How does an antibody grip a surface where oily side chains lie next to charged ones? Covering nonpolar groups releases ordered water, but covering a charge is costly unless a polar partner replaces the water it loses. This site, formed from helices, strands and loops, mixes both kinds of chemistry. It belongs to the hydrogenase maturation factor HypA from Bacillaceae, and the binder is an antibody Fv, numbered sequentially along each chain. Every structure and binding effect here is computed, not measured.

Target: MHEMALMGEIVHLIEQDARSKEMKQVKKVELLVGTLSNVLPDALQFAFDVYKVQADNCLTADAELVIHMERARAICAICGKEYEPATKITQCPTCLLPSGNIVAGETFRILAYEGSLTT

Starting design: VH: EVQLVESGGGVVQPGGSLRLSCAASGFTFSSYAMHWVRQAPGKGLEWVSVITAGSGSTYYADSVKGRFSISRDDSKNSLYLQMNSLRTEDTALYYCAKDRLPARPPGESPPDAIDVWGQGTTVTVSS VL: QSVLTQPPSASGTPGQRVTISCSGSSSLVGLISINWYQQLPGTAPKLLIYSNNKRPSGVPDRFSGSKSGTSASLAISGLQSEDEADYYCAAELLSGKPVFGGGTKLTVL

This is the structural model for those sequences.
Amino acid sequence: MHEMALMGEIVHLIEQDARSKEMKQVKKVELLVGTLSNVLPDALQFAFDVYKVQADNCLTADAELVIHMERARAICAICGKEYEPATKITQCPTCLLPSGNIVAGETFRILAYEGSLTT
Amino acid sequence: EVQLVESGGGVVQPGGSLRLSCAASGFTFSSYAMHWVRQAPGKGLEWVSVITAGSGSTYYADSVKGRFSISRDDSKNSLYLQMNSLRTEDTALYYCAKDRLPARPPGESPPDAIDVWGQGTTVTVSS
Amino acid sequence: QSVLTQPPSASGTPGQRVTISCSGSSSLVGLISINWYQQLPGTAPKLLIYSNNKRPSGVPDRFSGSKSGTSASLAISGLQSEDEADYYCAAELLSGKPVFGGGTKLTVL
């Protein structure tokens, strides 16, 4: 999935919600991105910067994107050790087996956006 | 032992009003976002509204925006839905429902799931 | 336009494995956690699966969830007559605003 297409869907979703609240412009978008979500934050930022200079969407030219990272966590099903995995397929650092269950770091959410009723 | 008990349903004519209540127990009510979800007879689930913990920010489905108002009273462990300008398509069983996890600081919200539902209160809008 | 599409019905016989699909119309569904709810006849919905594949306490391990691309699946192995219910997938594309699939009526033959 390309982050440009993903950002387009995010902006569209926000625009529909903002319109239902009679907001005219959106000046800040906050996302939660897990480190294991396969989403590249720099590519998202680039895509956001492309969209905000286009005339046919709700973003202001000075709109801000804030990306909050959710750190990955796993718990070993054998020994119960909690650790930070680098990938979804993960090995417990104590047991040296593929026994880790991912409990955090896979999330993607549109946390919030800020808008105004005036141009 | 989390319990949610809805009340205030009834029969009303189009254009009328009703106020639904939900009494909560078995958890720290003030820490959780609370939802209303409805189900028309023989139909699927439709999310209606949410009120957040703390700030009490409110959000509505487009189908009810401007007509329904969600509120909470944390001192009474109670959730409310004021329904105005009712239409026949608002006929449904209305559930009170609780988010699975308590409110977290901005930027730390995990994916939400609704974990506890009440048994619902029936609203019938009929001429 | 439904964001999450489910088949309206599914069926199986006791002991079979049955799957119920949930297809997202948005690529965001591939990134966002999918939840599943079971609604037994005449009762309120119950959380069955959260975060794509996690079971709450009290849910038997014959219920499992998975997601590939923008499609999620609920699998029920060792099908039992008490599994006859409506099943709904759900996602939160915007925080705090869940969207439900249309539901699947599972019949146990």

The starting design, our initial running best, meets the target mostly through light-chain loops CDR-L1 and CDR-L3, with further contacts from CDR-L2 and the heavy chain.

We begin with light-chain p.Leu94Ser in CDR-L3, and predicted binding is far weaker. Leucine rests against target Leu13, Asp17 and Ile110, between a helix and a strand. With serine, the model cannot place the antibody reliably. A small polar side chain probably leaves this largely nonpolar patch uncovered.

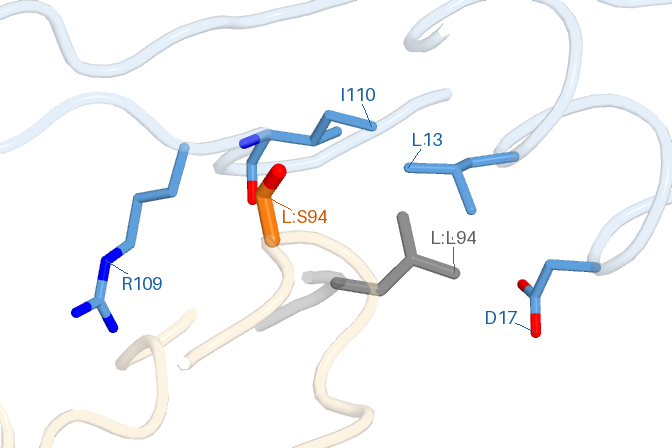
Light-chain p.Leu94Ser near target Leu13, Asp17 and Ile110, with the old side chain gray, the new one orange and target residues blue. Only one of the repeated predictions is pictured each time, with dashes for its possible hydrogen bonds; the text goes by what most predictions agree on, which may be fewer bonds.

The next design pairs light-chain p.Ile32Tyr with p.Leu93Lys and underperforms badly in silico. Ile32, in CDR-L1, lies against target Phe108, while Leu93, in CDR-L3, meets target Leu13. No dependable binding geometry emerges for the variant. A bulky ring could crowd the first contact and a charge could spoil the second, but we cannot separate the two.

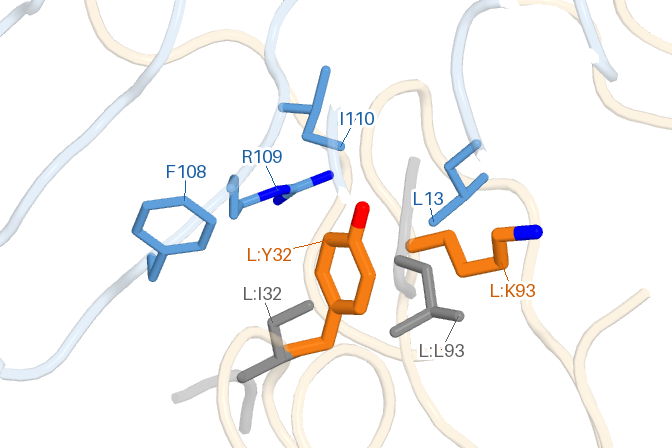
Light-chain p.Ile32Tyr and p.Leu93Lys, overlaid on the earlier pose, near target Leu13 and Phe108.

Light-chain p.Glu92Asp, in CDR-L3, is computed to be unfavorable. Glutamate forms a salt bridge with target Arg109; with aspartate, the arrangement of the complex becomes uncertain. The charge is the same but the side chain is one methylene shorter, which suggests that reach matters as well as charge.

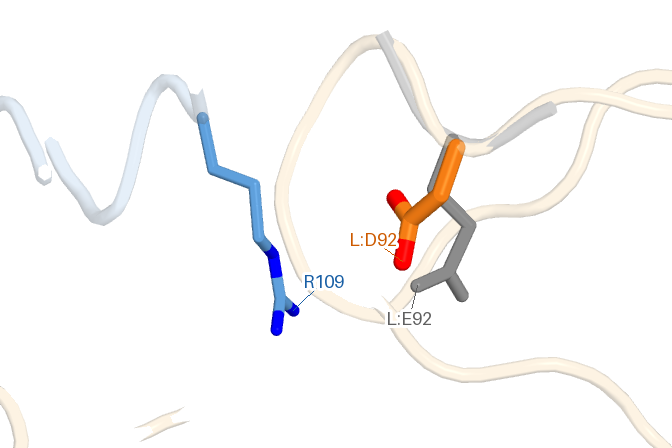
Light-chain p.Glu92Asp beside target Arg109.

With heavy-chain p.Gly107Leu and light-chain p.Leu94Val, the antibody is much less likely to bind, by the model. Gly107, in CDR-H3, only grazes target Leu32 and His68, whereas Leu94 covers target Leu13, Asp17 and Ile110. The variant has no trustworthy placement. Valine is hydrophobic but shorter, so it may fall short of that patch, although this design does not isolate it.

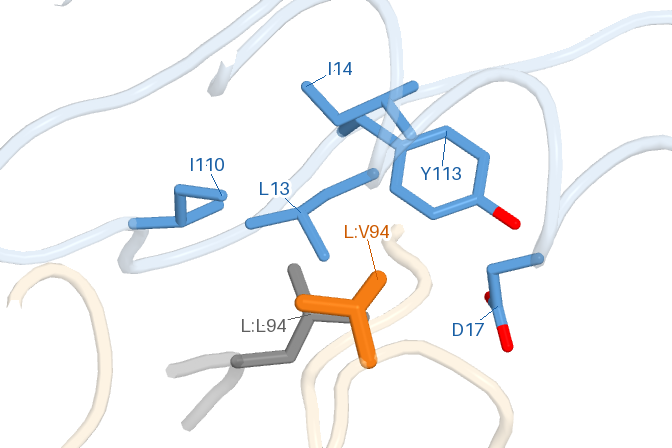
Light-chain p.Leu94Val near target Leu13, Asp17 and Ile110.

Light-chain p.Gly30Ser and p.Ile32Leu, both in CDR-L1, together make predicted binding far weaker. Gly30 has no lasting target contact, Ile32 leans on target Phe108, and the variant's position is unresolved. Glycine permits backbone angles that serine disfavors, and leucine branches differently from isoleucine, so either change might distort the loop.

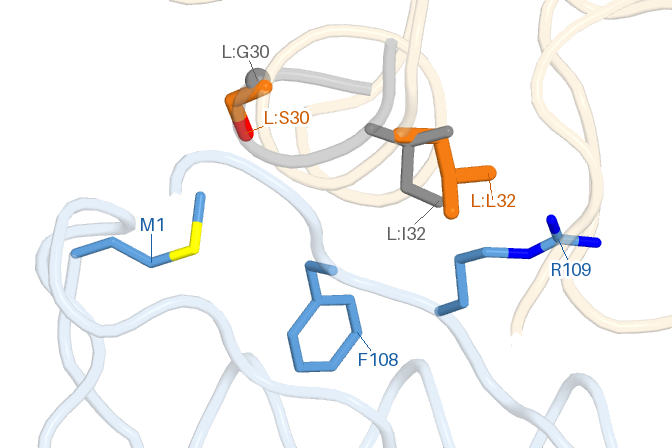
Light-chain p.Gly30Ser and p.Ile32Leu, superimposed on the earlier pose, near target Met1, Phe108 and Arg109.

Now combine heavy-chain p.Pro111Ala with light-chain p.Ser27Ile, p.Leu31Tyr and p.Gly96Met. This design outperforms the start in silico and becomes the running best, carrying all four changes forward. In CDR-L1, Ile27 trades serine's hydrogen bonds to target Glu9 for packing against target Ala5 and Glu9. Tyr31 keeps leucine's contacts with target Leu6, Val39 and Phe108 and also reaches His2. Heavy-chain Ala111 and light-chain Met96 merely brush target Arg109.

Nearby contacts shift too. Light-chain Leu28 gains target Leu13 and loses Ile10, light-chain Leu94 loses target Leu13, and light-chain Lys54 gains a salt bridge with target Glu106. Broader coverage by CDR-L1 is a plausible explanation, but no single change can take the credit.

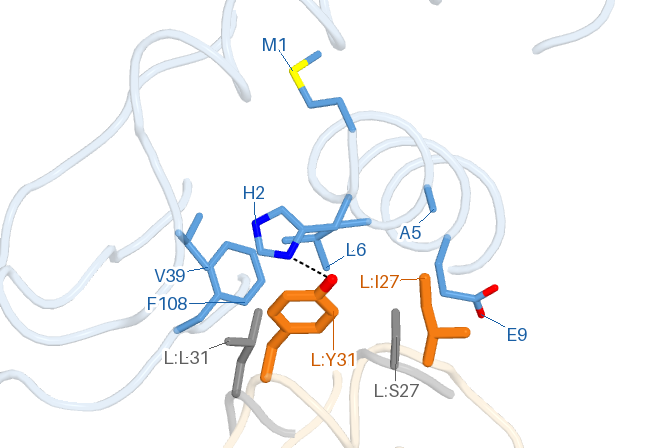
Light-chain p.Leu31Tyr and p.Ser27Ile near target His2, Ala5, Leu6, Glu9, Val39 and Phe108.

In CDR-L3, light-chain p.Leu94Asn with p.Lys97Gly is computed to be strongly unfavorable. In the running best, Leu94 contacts target Asp17 and Ile110, and Lys97 only skims Asp17. The model finds no convincing fit for the variant. Asparagine is near leucine in size but polar, echoing the serine result, though losing lysine's charge may also contribute.

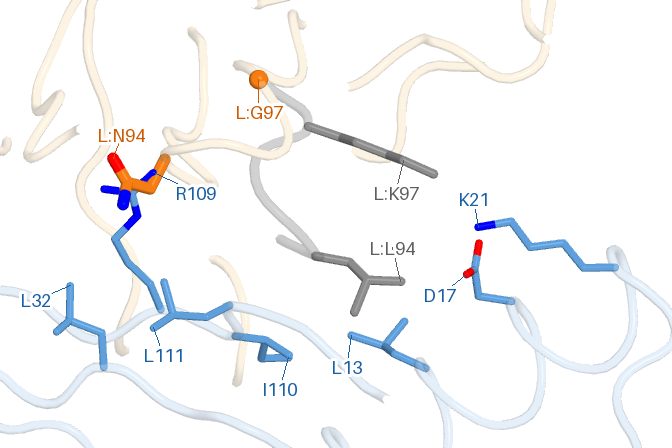
Light-chain p.Leu94Asn and p.Lys97Gly, overlaid on the earlier pose, near target Asp17, Lys21 and Ile110.

Light-chain p.Leu28Tyr leaves the design far less likely to bind, by the model. This CDR-L1 leucine nestles among target Leu6, Glu9, Leu13 and Phe108, and tyrosine yields no reliable complex. An enclosed position probably has little room for a rigid ring or water for its hydroxyl.

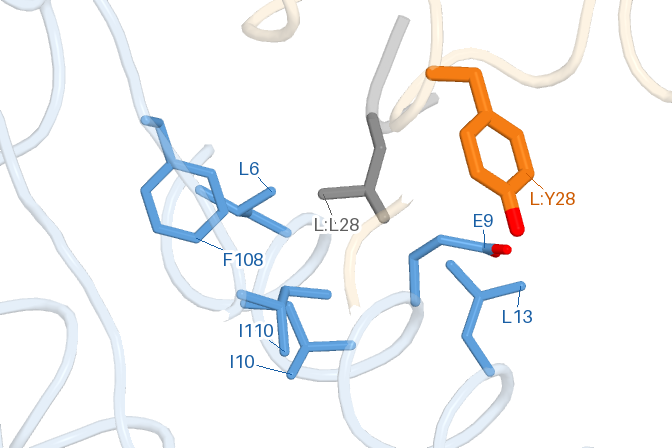
Light-chain p.Leu28Tyr, superimposed on the earlier pose, among target Leu6, Glu9, Leu13 and Phe108.

For light-chain p.Ser26Arg, also in CDR-L1, predicted binding is much weaker. Serine sits against target Glu9 and hydrogen-bonds to it, while the arginine variant cannot be positioned with confidence. Arginine beside glutamate looks attractive on paper, but its long side chain may be unable to pair with a charge so close by.

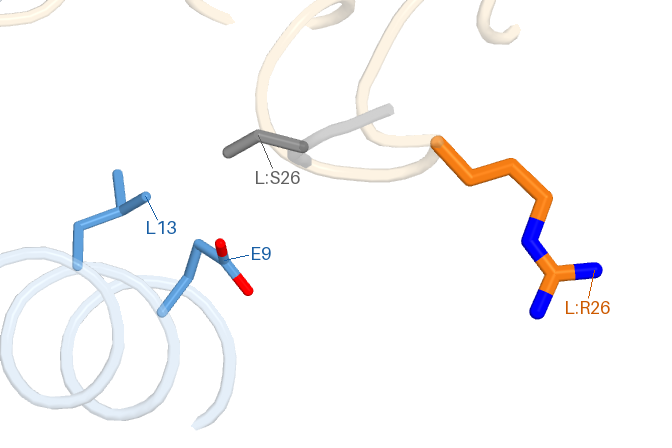
Light-chain p.Ser26Arg, overlaid on the earlier pose, near target Glu9 and Leu13.

Heavy-chain p.Asp112Thr comes next, alongside light-chain p.Ile32Asn, p.Ser95Met and p.Lys97Gln, and the set underperforms by a wide margin in silico. Beforehand, Asp112 has no persistent contact, Ile32 meets target Phe108, Ser95 makes a backbone hydrogen bond with target Ile110, and Lys97 grazes target Asp17. Afterward the binding mode is uncertain. A polar amide beside phenylalanine or a bulkier residue against the strand could be responsible.

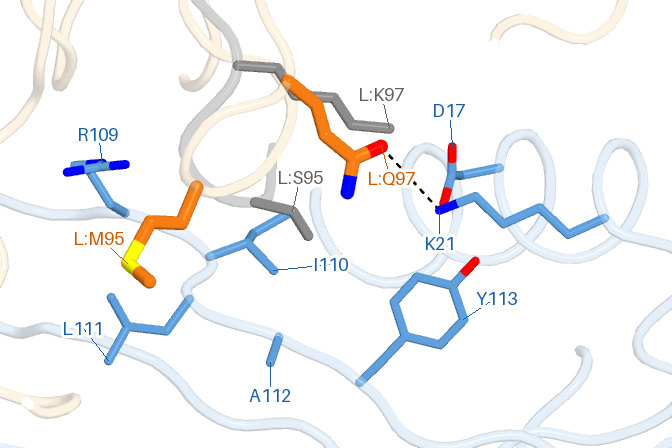
Light-chain p.Ser95Met and p.Lys97Gln near target Asp17, Arg109, Ile110 and Leu111.

On its own, light-chain p.Tyr31Asn is computed to be highly unfavorable. Tyrosine spreads across target His2, Leu6, Val39 and Phe108; asparagine gives no settled placement. Since leucine also makes most of these contacts, the likely requirement is a sizeable nonpolar surface, which a short amide lacks.

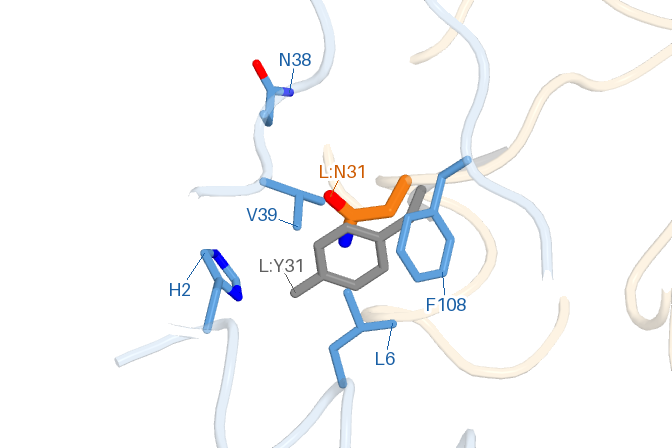
Light-chain p.Tyr31Asn near target His2, Leu6, Val39 and Phe108.

Heavy-chain p.Arg104Asn with light-chain p.Ser26His leaves predicted binding about the same, so the running best stands. Neither residue at heavy-chain position 104, in CDR-H3, keeps steady contact with the target. His26 still lies against target Glu9 but lacks serine's hydrogen bond. Unless the changes offset each other, that bond seems dispensable, and arginine's trouble here more likely reflects its length or charge.

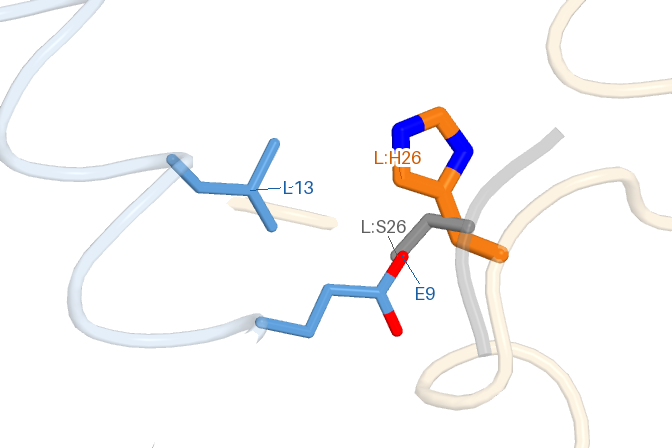
Light-chain p.Ser26His near target Glu9 and Leu13.

Consider heavy-chain p.Pro102Phe and p.Ala111Val together with light-chain p.Ile27Arg and p.Leu94Ile: the design is far less likely to bind, by the model. In CDR-H3, position 102 still makes no lasting contact and Val111 still only brushes target Arg109. Light-chain Arg27 keeps target Glu9 but loses Ala5, while Ile94 retains target Asp17 and Ile110. Heavy-chain Asp112 even gains a salt bridge with target Arg109, and light-chain Leu28 regains target Ile10. These contacts do not explain so large a decline.

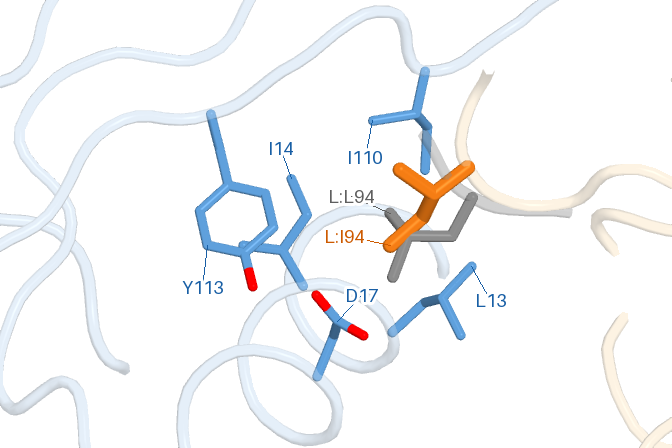
Light-chain p.Leu94Ile near target Leu13, Asp17 and Ile110.

Heavy-chain p.Gly107Leu returns, now with light-chain p.Met96Phe, and predicted binding is stronger. Both changes enter the running best. Leu107 reaches target Leu32, where glycine had no steady contact, while Phe96 gives up methionine's glancing touch on target Arg109. Heavy-chain Ser109 gains a backbone hydrogen bond to target Arg109, and light-chain Leu28 reaches target Ile110. The added nonpolar contact may help, though it is not tested alone. The result also casts more suspicion on light-chain Val94 in the earlier pairing.

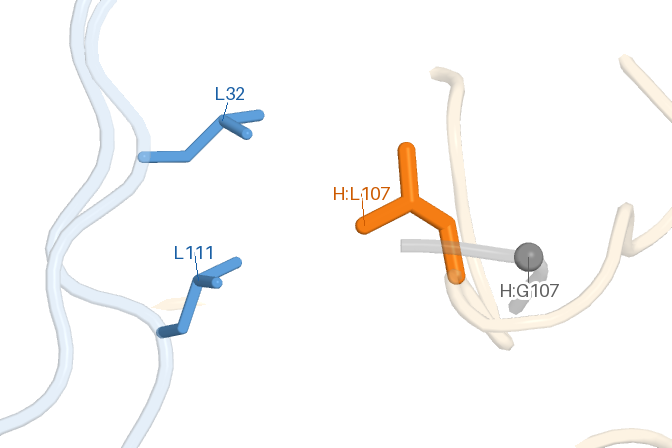
Heavy-chain p.Gly107Leu near target Leu32 and Leu111.

Light-chain p.Leu93Phe outperforms the running best in silico and is carried forward. Leucine packs against target Leu13, whereas phenylalanine only lightly touches target Leu13 and Ile110. The contacts do not account for the gain; the ring may instead support the shape of CDR-L3.

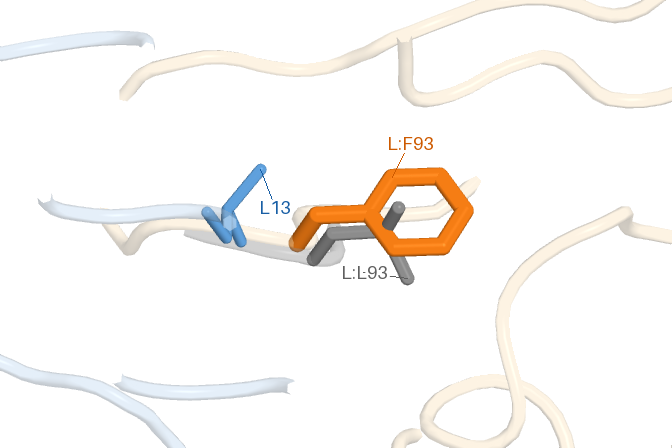
Light-chain p.Leu93Phe beside target Leu13.

That design is the overall best, with a confidently modelled interface and far stronger predicted binding than the start. It carries heavy-chain Leu107 and Ala111 and light-chain Ile27, Tyr31, Phe93 and Phe96. In this model, heavy-chain Leu107 rests on target Leu111, and light-chain Tyr31 adds a backbone hydrogen bond with target Phe108.

Final design: VH: EVQLVESGGGVVQPGGSLRLSCAASGFTFSSYAMHWVRQAPGKGLEWVSVITAGSGSTYYADSVKGRFSISRDDSKNSLYLQMNSLRTEDTALYYCAKDRLPARPPLESPADAIDVWGQGTTVTVSS VL: QSVLTQPPSASGTPGQRVTISCSGSSILVGYISINWYQQLPGTAPKLLIYSNNKRPSGVPDRFSGSKSGTSASLAISGLQSEDEADYYCAAEFLSFKPVFGGGTKLTVL

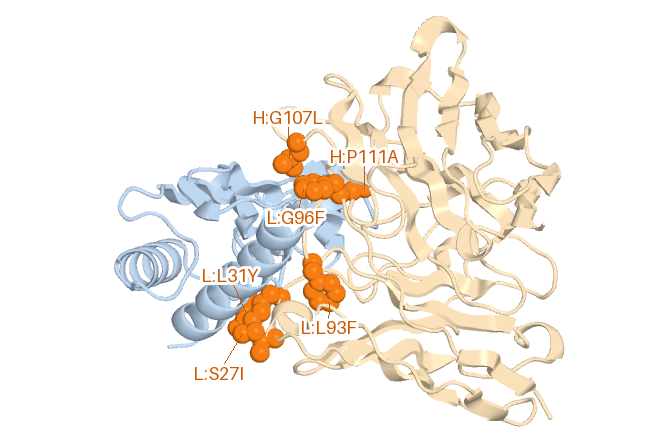
The final complex, with the target pale blue, the binder pale orange and side chains that differ from the start as orange spheres.

What, then, does this target want? The predictions favor fitted nonpolar coverage of target Leu6, Leu13, Val39, Phe108 and Ile110. On the light chain, that means leucine at 28 and 94 and a large, mostly nonpolar residue such as tyrosine at 31. Phenylalanine is preferred to leucine at 93. Light-chain Ile27 and Ile32 and heavy-chain Leu107 also belong to the favored design, although their positions were changed only in combination.

Around this core, the predictions favor a glutamate at light-chain 92, long enough to reach target Arg109. The best model also pairs light-chain Lys54 with target Glu106 and light-chain Lys97 with target Asp17, and bonds the backbone of light-chain Ser95 to target Ile110. The changes to avoid, by the model, are small polar residues at light-chain 31 or 94, tyrosine at 28, aspartate at 92 and arginine at 26.